The nanobody covers a patch of β-strands and adjoining loops on a DUF7253 domain-containing protein, where an exposed tryptophan lies among charged and polar side chains. Every structure and effect described here is computed, and none has been confirmed by experiment.

The target sequence is: MAKFWGKFGFVETAETVPGVWTDVETERDYTGDLLRNSARWEAEDKTNGDIVVNNHISVVMDDWISDPEHLSALRWVKFGNAHTKWAVTSVTMDWPRVTINLGGEYKR

The starting nanobody, numbered sequentially along its chain, is: QVQLVESGGGLVQAGGSLRLSCAASGITSSNTFMGWYRQAPGKERELVAGIFLDDGDTQYADSVKGRFTISRDNAKNTVYLQMNSLKPEDTAVYYCAALGNDYKNPSYWGQGTQVTVSS

Predicted starting complex, target first:
């Protein structure tokens, strides 16, 4: 069984100075299980070499992601020390664990 | 109350070795990951090496594979990082972490131990 070791990225909008609202990014470290489905090429993308990554990550909820507001702010996952941000497409809660589904590369 | 205590940091010449220890107290080991992160000045904290306590699976950053070895003493709830063939770029504060706990036991971090590798 493959293990996940990486970072979760969260984005929320905050007033950083009076009158200025910006997106604030935070990253937190998580470990868990990587449930890899077989990669499936989109038919229209096979000739371009694009790969759609369809991975599921299962982690035990901690005090941070047990808060729905924080969980709703989850936007990307990084594997290990890689810099690539993989977009979070959906989150499924199965207490005490959460399953995070990934799609393509995260775009702002 | 969970505590992580790092030891073994210090100053070493390039090519040398150090062994870090992380002793955990008050932690349940069956569902946790214990490992090492490091942070150099001006850089993001990065994963170095870790061990999953349920099955003993080990993980290493690409930059340390073949040079660093993580191990665990189950009887003492202690994780060791053997660092060989040290390079100046390994200079950082090394943090022990216990991650992947259940919802009642969030992630725990040590205070860090300095490792300095001189050329």
């Amino acid at each position: 069984m493959a293990k996940f070791w990486g970072k979760f990225g969260f984005v929320e909008t905050a007033e950083t100075v009076p009158g200025v609202w910006t997106d604030v990014e935070t990253e937190r470290d998580y470990t868990g299980d990587l449930l890899r489905n077989s990669a499936r090429w989109e038919a229209e993308d096979k000739t371009n070499g694009d790969i759609v990554v369809n991975n599921h990550i299962s982690v035990v909820m901690d005090d941070w992601i047990s808060d729905p507001e924080h969980l709703s702010a989850l936007r990307w996952v990084k594997f290990g020390n890689a810099h690539t941000k993989w977009a979070v497409t959906s989150v499924t809660m199965d207490w005490p664990r959460v399953t995070i589904n990934l799609g393509g590369e995260y775009k702002r | 109350q969970v505590q992580l205590v790092e030891s073994g940091g210090g100053l070493v010449q390039a090519g040398g070795s150090l062994r870090l220890s992380c002793a955990a107290s008050g932690i349940t080991s069956s569902n946790t990951f214990m490992g090492w992160y490091r942070q150099a000045p001006g850089k993001e904290r990065e994963l170095v090496a870790g061990i999953f306590l349920d099955d003993g699976d080990t993980q290493y950053a690409d930059s340390v594979k073949g040079r660093f070895t993580i191990s665990r003493d189950n009887a003492k709830n202690t994780v060791y990082l053997q660092m060989n063939s040290l390079k100046p770029e390994d200079t950082a504060v090394y943090y022990c972490a216990a991650l992947g706990n259940d919802y009642k036991n969030p992630s725990y971090w040590g205070q860090g131990t300095q490792v300095t590798v001189s050329s």

At the outset, binder F33, Y37 and L47 gather around target W5, while F52, D54, D55 and D57 of CDR2 surround target K3. Framework R45 forms a salt bridge with target D29, and in CDR3, L99 rests on target T31 and Y103 reaches target M61 and W95. Each mutant is built on the best design so far, the template, and compared with it.

When F33S/D102M/P106T is introduced, the predicted complex is tighter. In CDR1, serine keeps the phenylalanine's contacts with target W5 and T31 and adds a hydrogen bond to T31. In CDR3, T106 hydrogen-bonds to target D62, whereas proline only grazed D63, and M102 finds no lasting partner. Binder Y37, F52 and L99 gain packing against W5, though Q59 loses it, R45 gives up a hydrogen bond to target K7, and Y103 no longer holds a steady contact. The new hydroxyl bonds may explain the gain, but the swaps cannot be credited separately. This becomes the template.

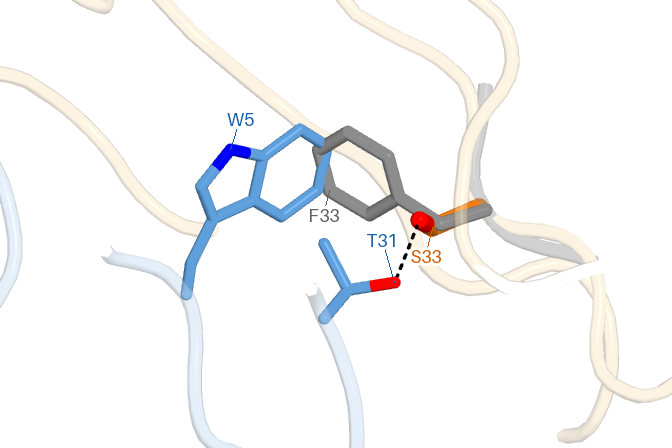
F33S beside target W5 and T31, with the old side chain gray, the new one orange and target residues blue. In every panel, a dashed line is a polar contact in that particular model; some don't hold up in repeat predictions, and the text doesn't count them.

With F52Q/D57N/Y103V introduced, predicted affinity falls sharply, and the binder cannot be placed reliably. Binder F52 spanned target K3, W5 and T31, and D57 lay against K3. Losing both a broad aromatic face and a negative charge near that lysine is a plausible cause.

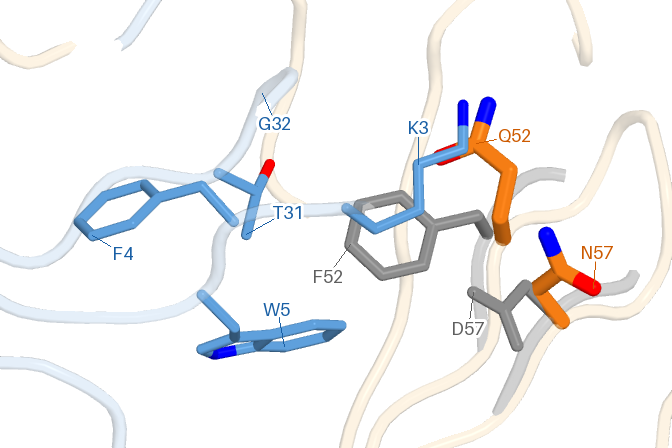
F52Q and D57N overlaid on the template's pose, near target K3, W5 and T31.

It seems that S33V/D55E/Y103D is highly unfavorable to predicted binding, leaving no dependable complex. Valine lacks the hydroxyl that bonded to target T31. Glutamate keeps the charge that paired with target K3 but extends it farther, and D103 brings an acid toward an already acidic stretch of the target. Any of these could contribute.

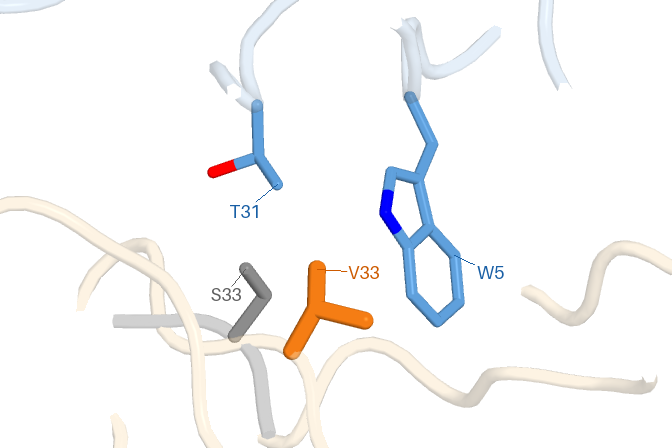
S33V beside target W5 and T31.

When I51Y/D55Y/Q59K is introduced, the modelled complex is far weaker and its geometry uncertain. Binder I51 and Q59 were marginal contacts, but D55 formed a salt bridge with target K3. Removing that acid while adding a lysine nearby probably makes CDR2 less welcoming to K3.

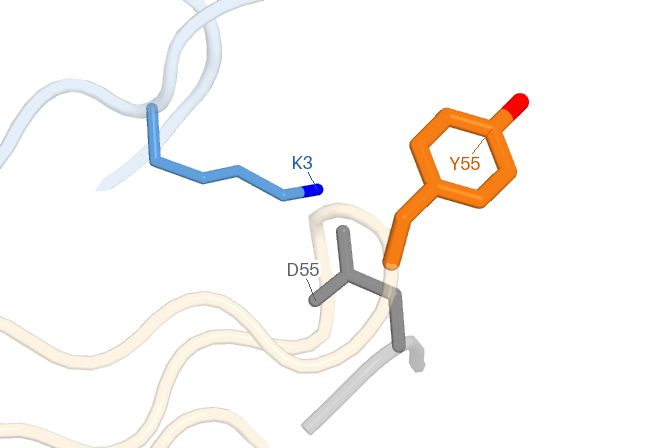
D55Y overlaid on the template's pose, near target K3.

With G50V/G100T/M102K introduced, computed affinity drops steeply, and no convincing arrangement emerges. The binder's glycines only brushed target W5 and T31, and M102 had no regular partner, so lost contacts explain little. Branched side chains may crowd the interface or restrict the backbone where glycine fitted.

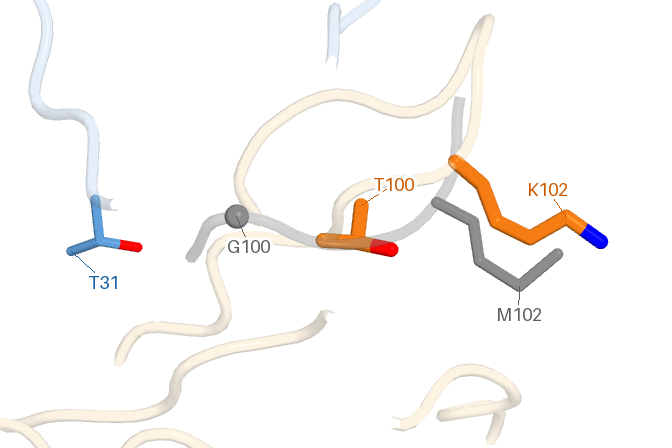
M102K and G100T, with target T31.

Placed in the template, D54S/D55S/T106P appears very damaging to predicted binding, and the docking becomes unreliable. Neutral serines cannot replace the salt bridges to target K3, and proline cannot hydrogen-bond to target D62. Since the starting design docked with P106, I suspect the missing acids more.

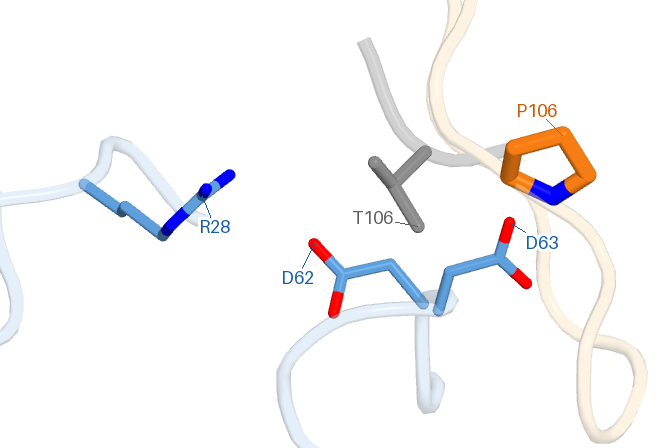
T106P near target R28, D62 and D63.

When F52V/Q59D/G100L is introduced, the predicted complex is much weaker, with no trustworthy orientation. Valine is hydrophobic but probably too short to span target K3, W5 and T31 as the ring did. An extra acid near K3 does not rescue this mutant, which also puts bulk in place of binder G100.

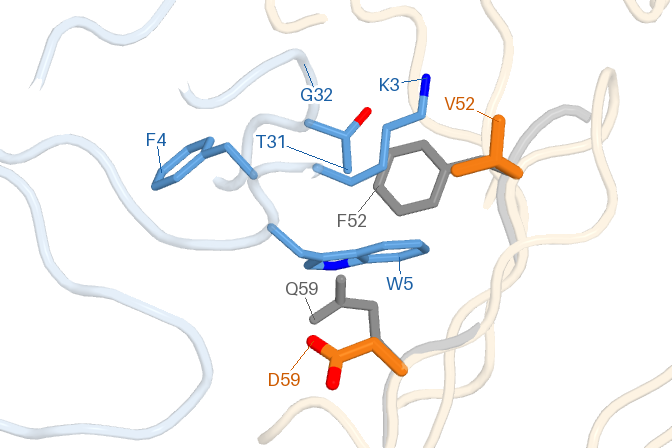
F52V and Q59D overlaid on the template's pose, near target K3, W5 and T31.

With N31F/S33N/F52L introduced, expected affinity plunges and the binder's position is unresolved. Binder N31 only skimmed target V60 and R97. The other swaps alter the contact with target W5 and T31, where asparagine may not reproduce serine's short hydrogen bond and leucine offers no flat face.

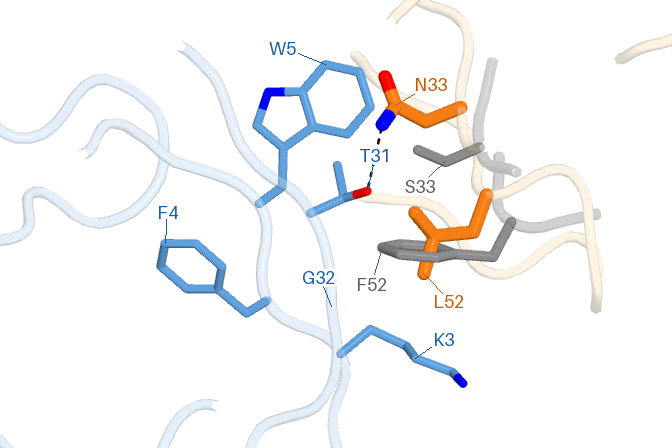
F52L and S33N near target K3, W5 and T31.

It seems that F52Y/D55H/K104R strongly disfavors binding in the prediction, which settles on no clear complex. Two swaps are conservative: tyrosine keeps the ring, and arginine keeps the charge at the fringe of target D63. Histidine forfeits a salt bridge to target K3 and is the likelier culprit, although the tyrosine hydroxyl could also fit poorly.

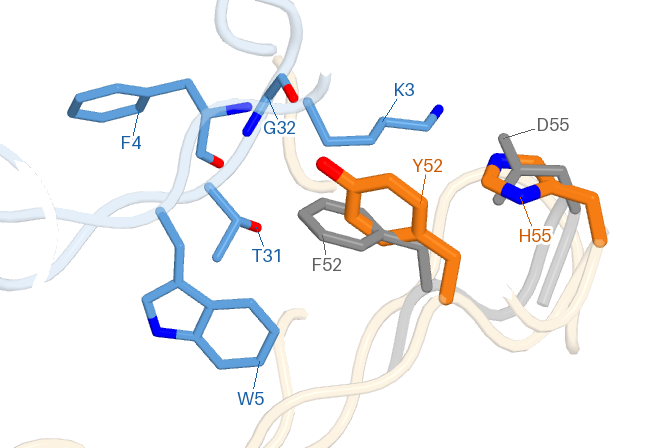
F52Y and D55H overlaid on the template's pose, near target K3, W5 and T31.

When D55Q/L99V/T106R is introduced, the computed complex is far weaker and cannot be modelled with confidence. Glutamine removes a charge facing target K3, and valine shortens the side chain that lay across target W5 and T31. Arginine could in principle pair with target D62, but no benefit shows in this company.

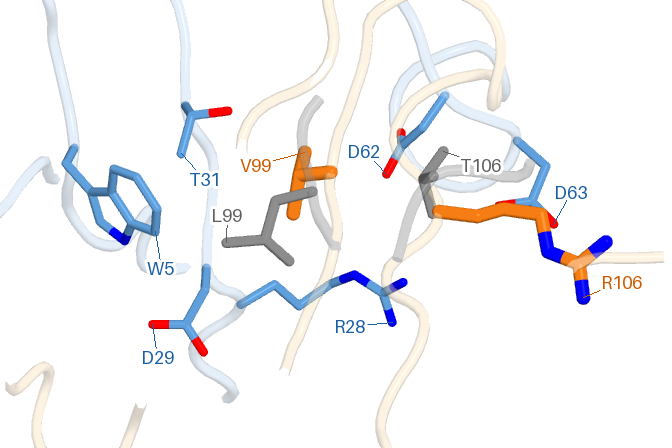
L99V and T106R overlaid on the template's pose, near target W5, T31 and D62.

With F52I/D54F/D57G introduced, predicted affinity collapses, leaving no credible binding mode. All three original side chains met target K3, with D54 supplying a salt bridge. A ring at binder position 54 evidently does not make up for the lost acids and the ring removed from 52.

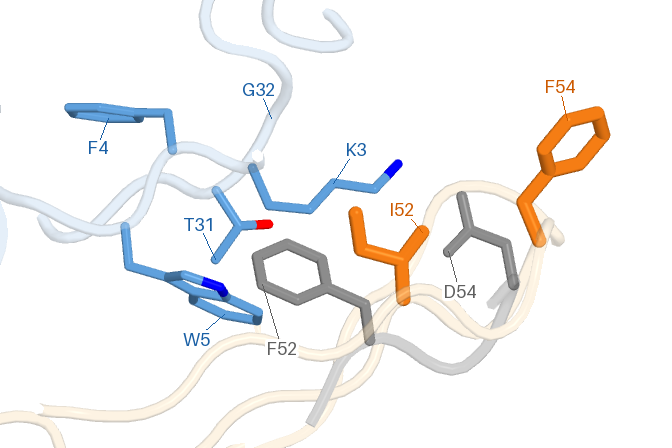
F52I and D54F near target K3, W5 and T31.

In the template, M34Y/D55W/L99K looks severely unfavorable to predicted binding, and the placement is doubtful. Tryptophan removes an acidic partner of target K3, while lysine puts a charge where leucine covered target W5 and T31. Binder position 34 usually points into the nanobody core, so tyrosine may disturb the fold.

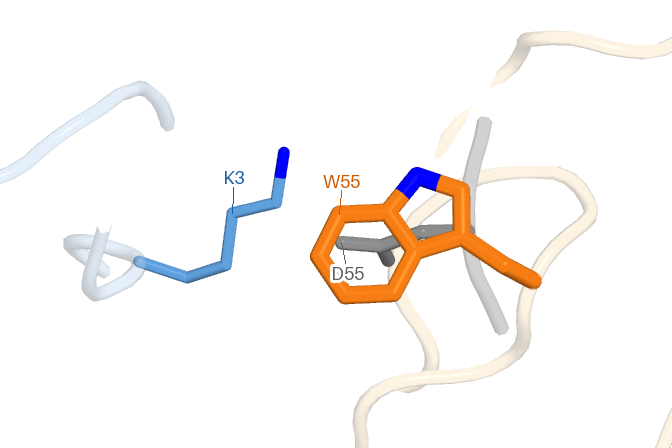
D55W overlaid on the template's pose, near target K3.

When S33P/G35Y/Y103N is introduced, the modelled complex is much weaker, with no well-defined fit. Proline removes the hydroxyl bonded to target T31 and constrains the backbone, and tyrosine may not fit where binder G35 lay near target W5. Binder Y103 had no persistent contact to lose.

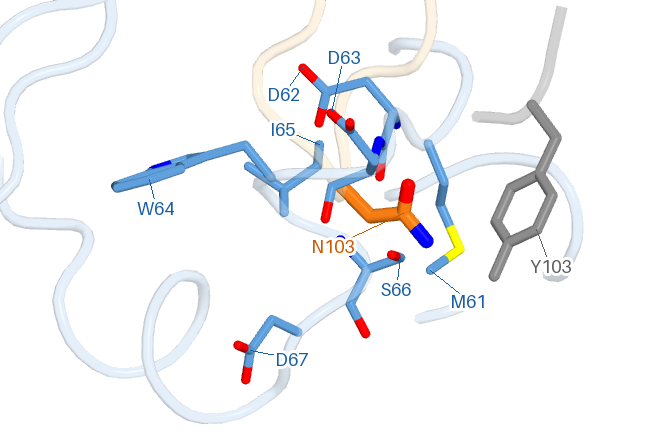
Y103N overlaid on the template's pose, near target M61, D62, D63 and S66.

With M34F/L99F/Y103W introduced, predicted affinity falls, though the binder still docks. F99 keeps the leucine's contacts with target W5 and T31 and adds D29, W103 reaches target W95, and F34 stays as peripheral as the methionine. The contacts do not explain the loss, and touching more of the target is no guarantee of a better design.

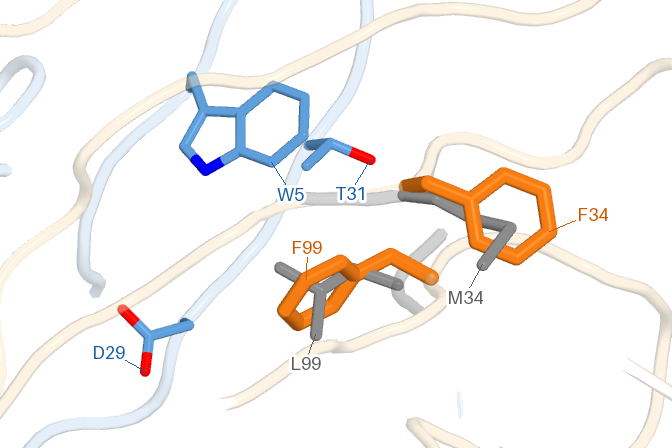
L99F and M34F near target W5, D29 and T31.

It seems that S33G/D54N/T106I is very unfavorable to predicted binding, and here the modelled complex shows what is lost. G33 gives up the hydrogen bond to target T31, N54 the salt bridge to K3, and I106 the hydrogen bond to D62. Binder R45 also loses its salt bridge to target D29, and Y37 its packing against W5. New contacts, including a hydrogen bond from binder T32 to target T31, do not compensate, which suggests that the original polar pairings matter collectively.

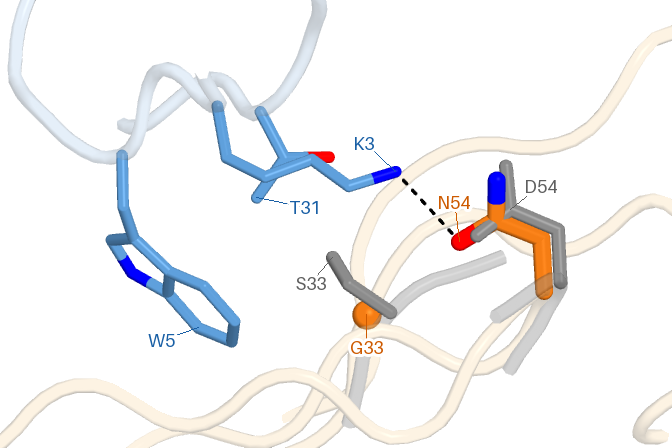
S33G and D54N near target K3, W5 and T31.

When D54T/D55R/N101D is introduced, the predicted complex is far weaker and its orientation undetermined. Both acids that paired with target K3 are gone, and arginine would be expected to repel the lysine. The new acid is in CDR3, where N101 only grazed target V60, and is poorly placed to stand in for them.

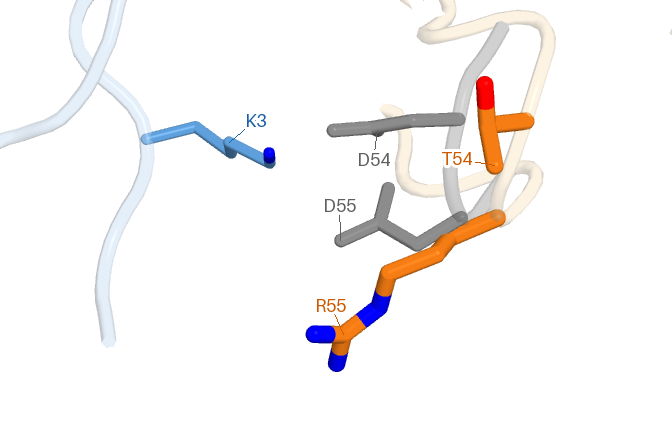
D55R and D54T overlaid on the template's pose, near target K3.

With G50S/D54S/D55S introduced, computed affinity drops heavily, again without a reliable docking. The paired serines fare badly even with binder T106 intact, strengthening the case for salt bridges to target K3. Still, G50S adds bulk near target W5, so the loss of the acids is not tested alone.

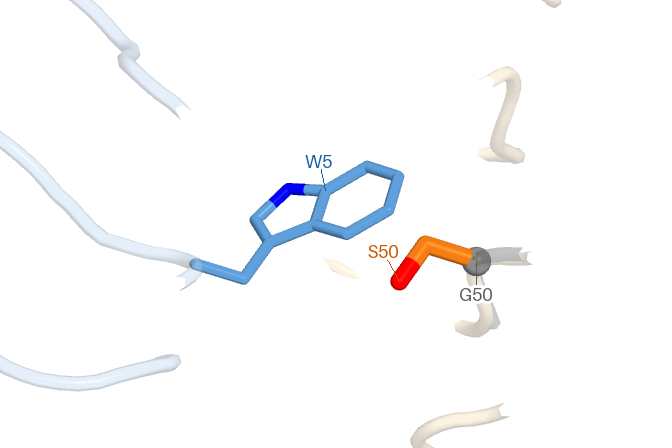
G50S overlaid on the template's pose, near target W5.

It seems that M102D/Y103F/T106H is favorable to predicted binding. Where tyrosine had no steady partner, F103 lies against target M61, D62, D63 and S66 and makes a backbone-to-backbone hydrogen bond with D63. H106 trades threonine's hydrogen bond for packing against target Y30 and D62, while the restored D102 only brushes M61. Binder L99 shifts from target W5 toward D29 and Y30, keeping T31. A better-seated CDR3 is the likely explanation, though no swap is isolated. This becomes the template.

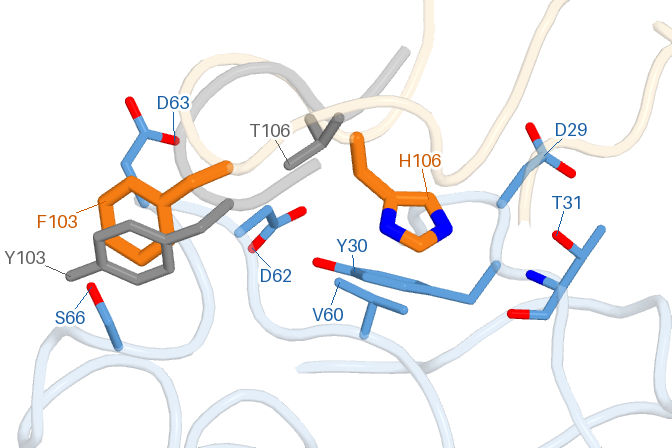
T106H and Y103F near target Y30, D62, D63 and S66.

That mutant is the best design of the run. It differs from the start by F33S/Y103F/P106H and is predicted to bind far better, with moderate confidence in the interface.

Its sequence is: QVQLVESGGGLVQAGGSLRLSCAASGITSSNTSMGWYRQAPGKERELVAGIFLDDGDTQYADSVKGRFTISRDNAKNTVYLQMNSLKPEDTAVYYCAALGNDFKNHSYWGQGTQVTVSS

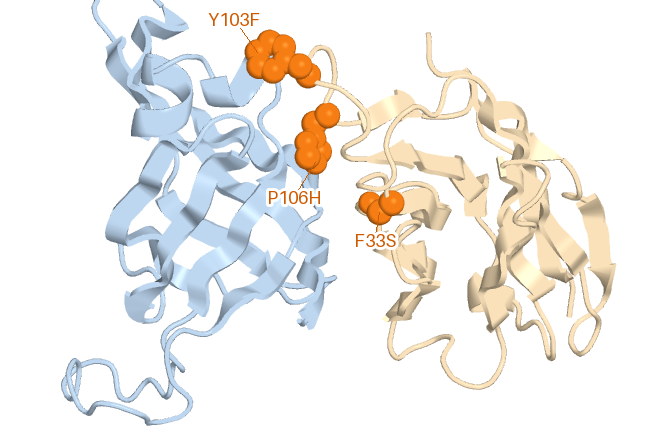
The final complex, with the target pale blue, the binder pale orange and side chains that differ from the start as orange spheres.

The predictions favor a binder that meets target K3 with aspartates at 54 and 55, supported by D57, and lays F52 across target K3, W5 and T31. They favor a small hydroxyl-bearing residue at 33 to bond with target T31, and leucine at 99 along target D29, Y30 and T31. Framework Y37, R45 and L47, never varied, complete the grip on target W5, D29 and N81. In CDR3, the preferred combination puts phenylalanine at 103 against target M61, D62, D63 and S66, and histidine at 106 against target Y30 and D62.

The predictions argue against neutralizing or reversing the charge facing target K3, replacing binder F52, or enlarging binder glycines 35, 50 and 100. Because every mutant carries several swaps, these preferences are inferences from combinations, with the most repeated support going to the acids and the phenylalanine of CDR2.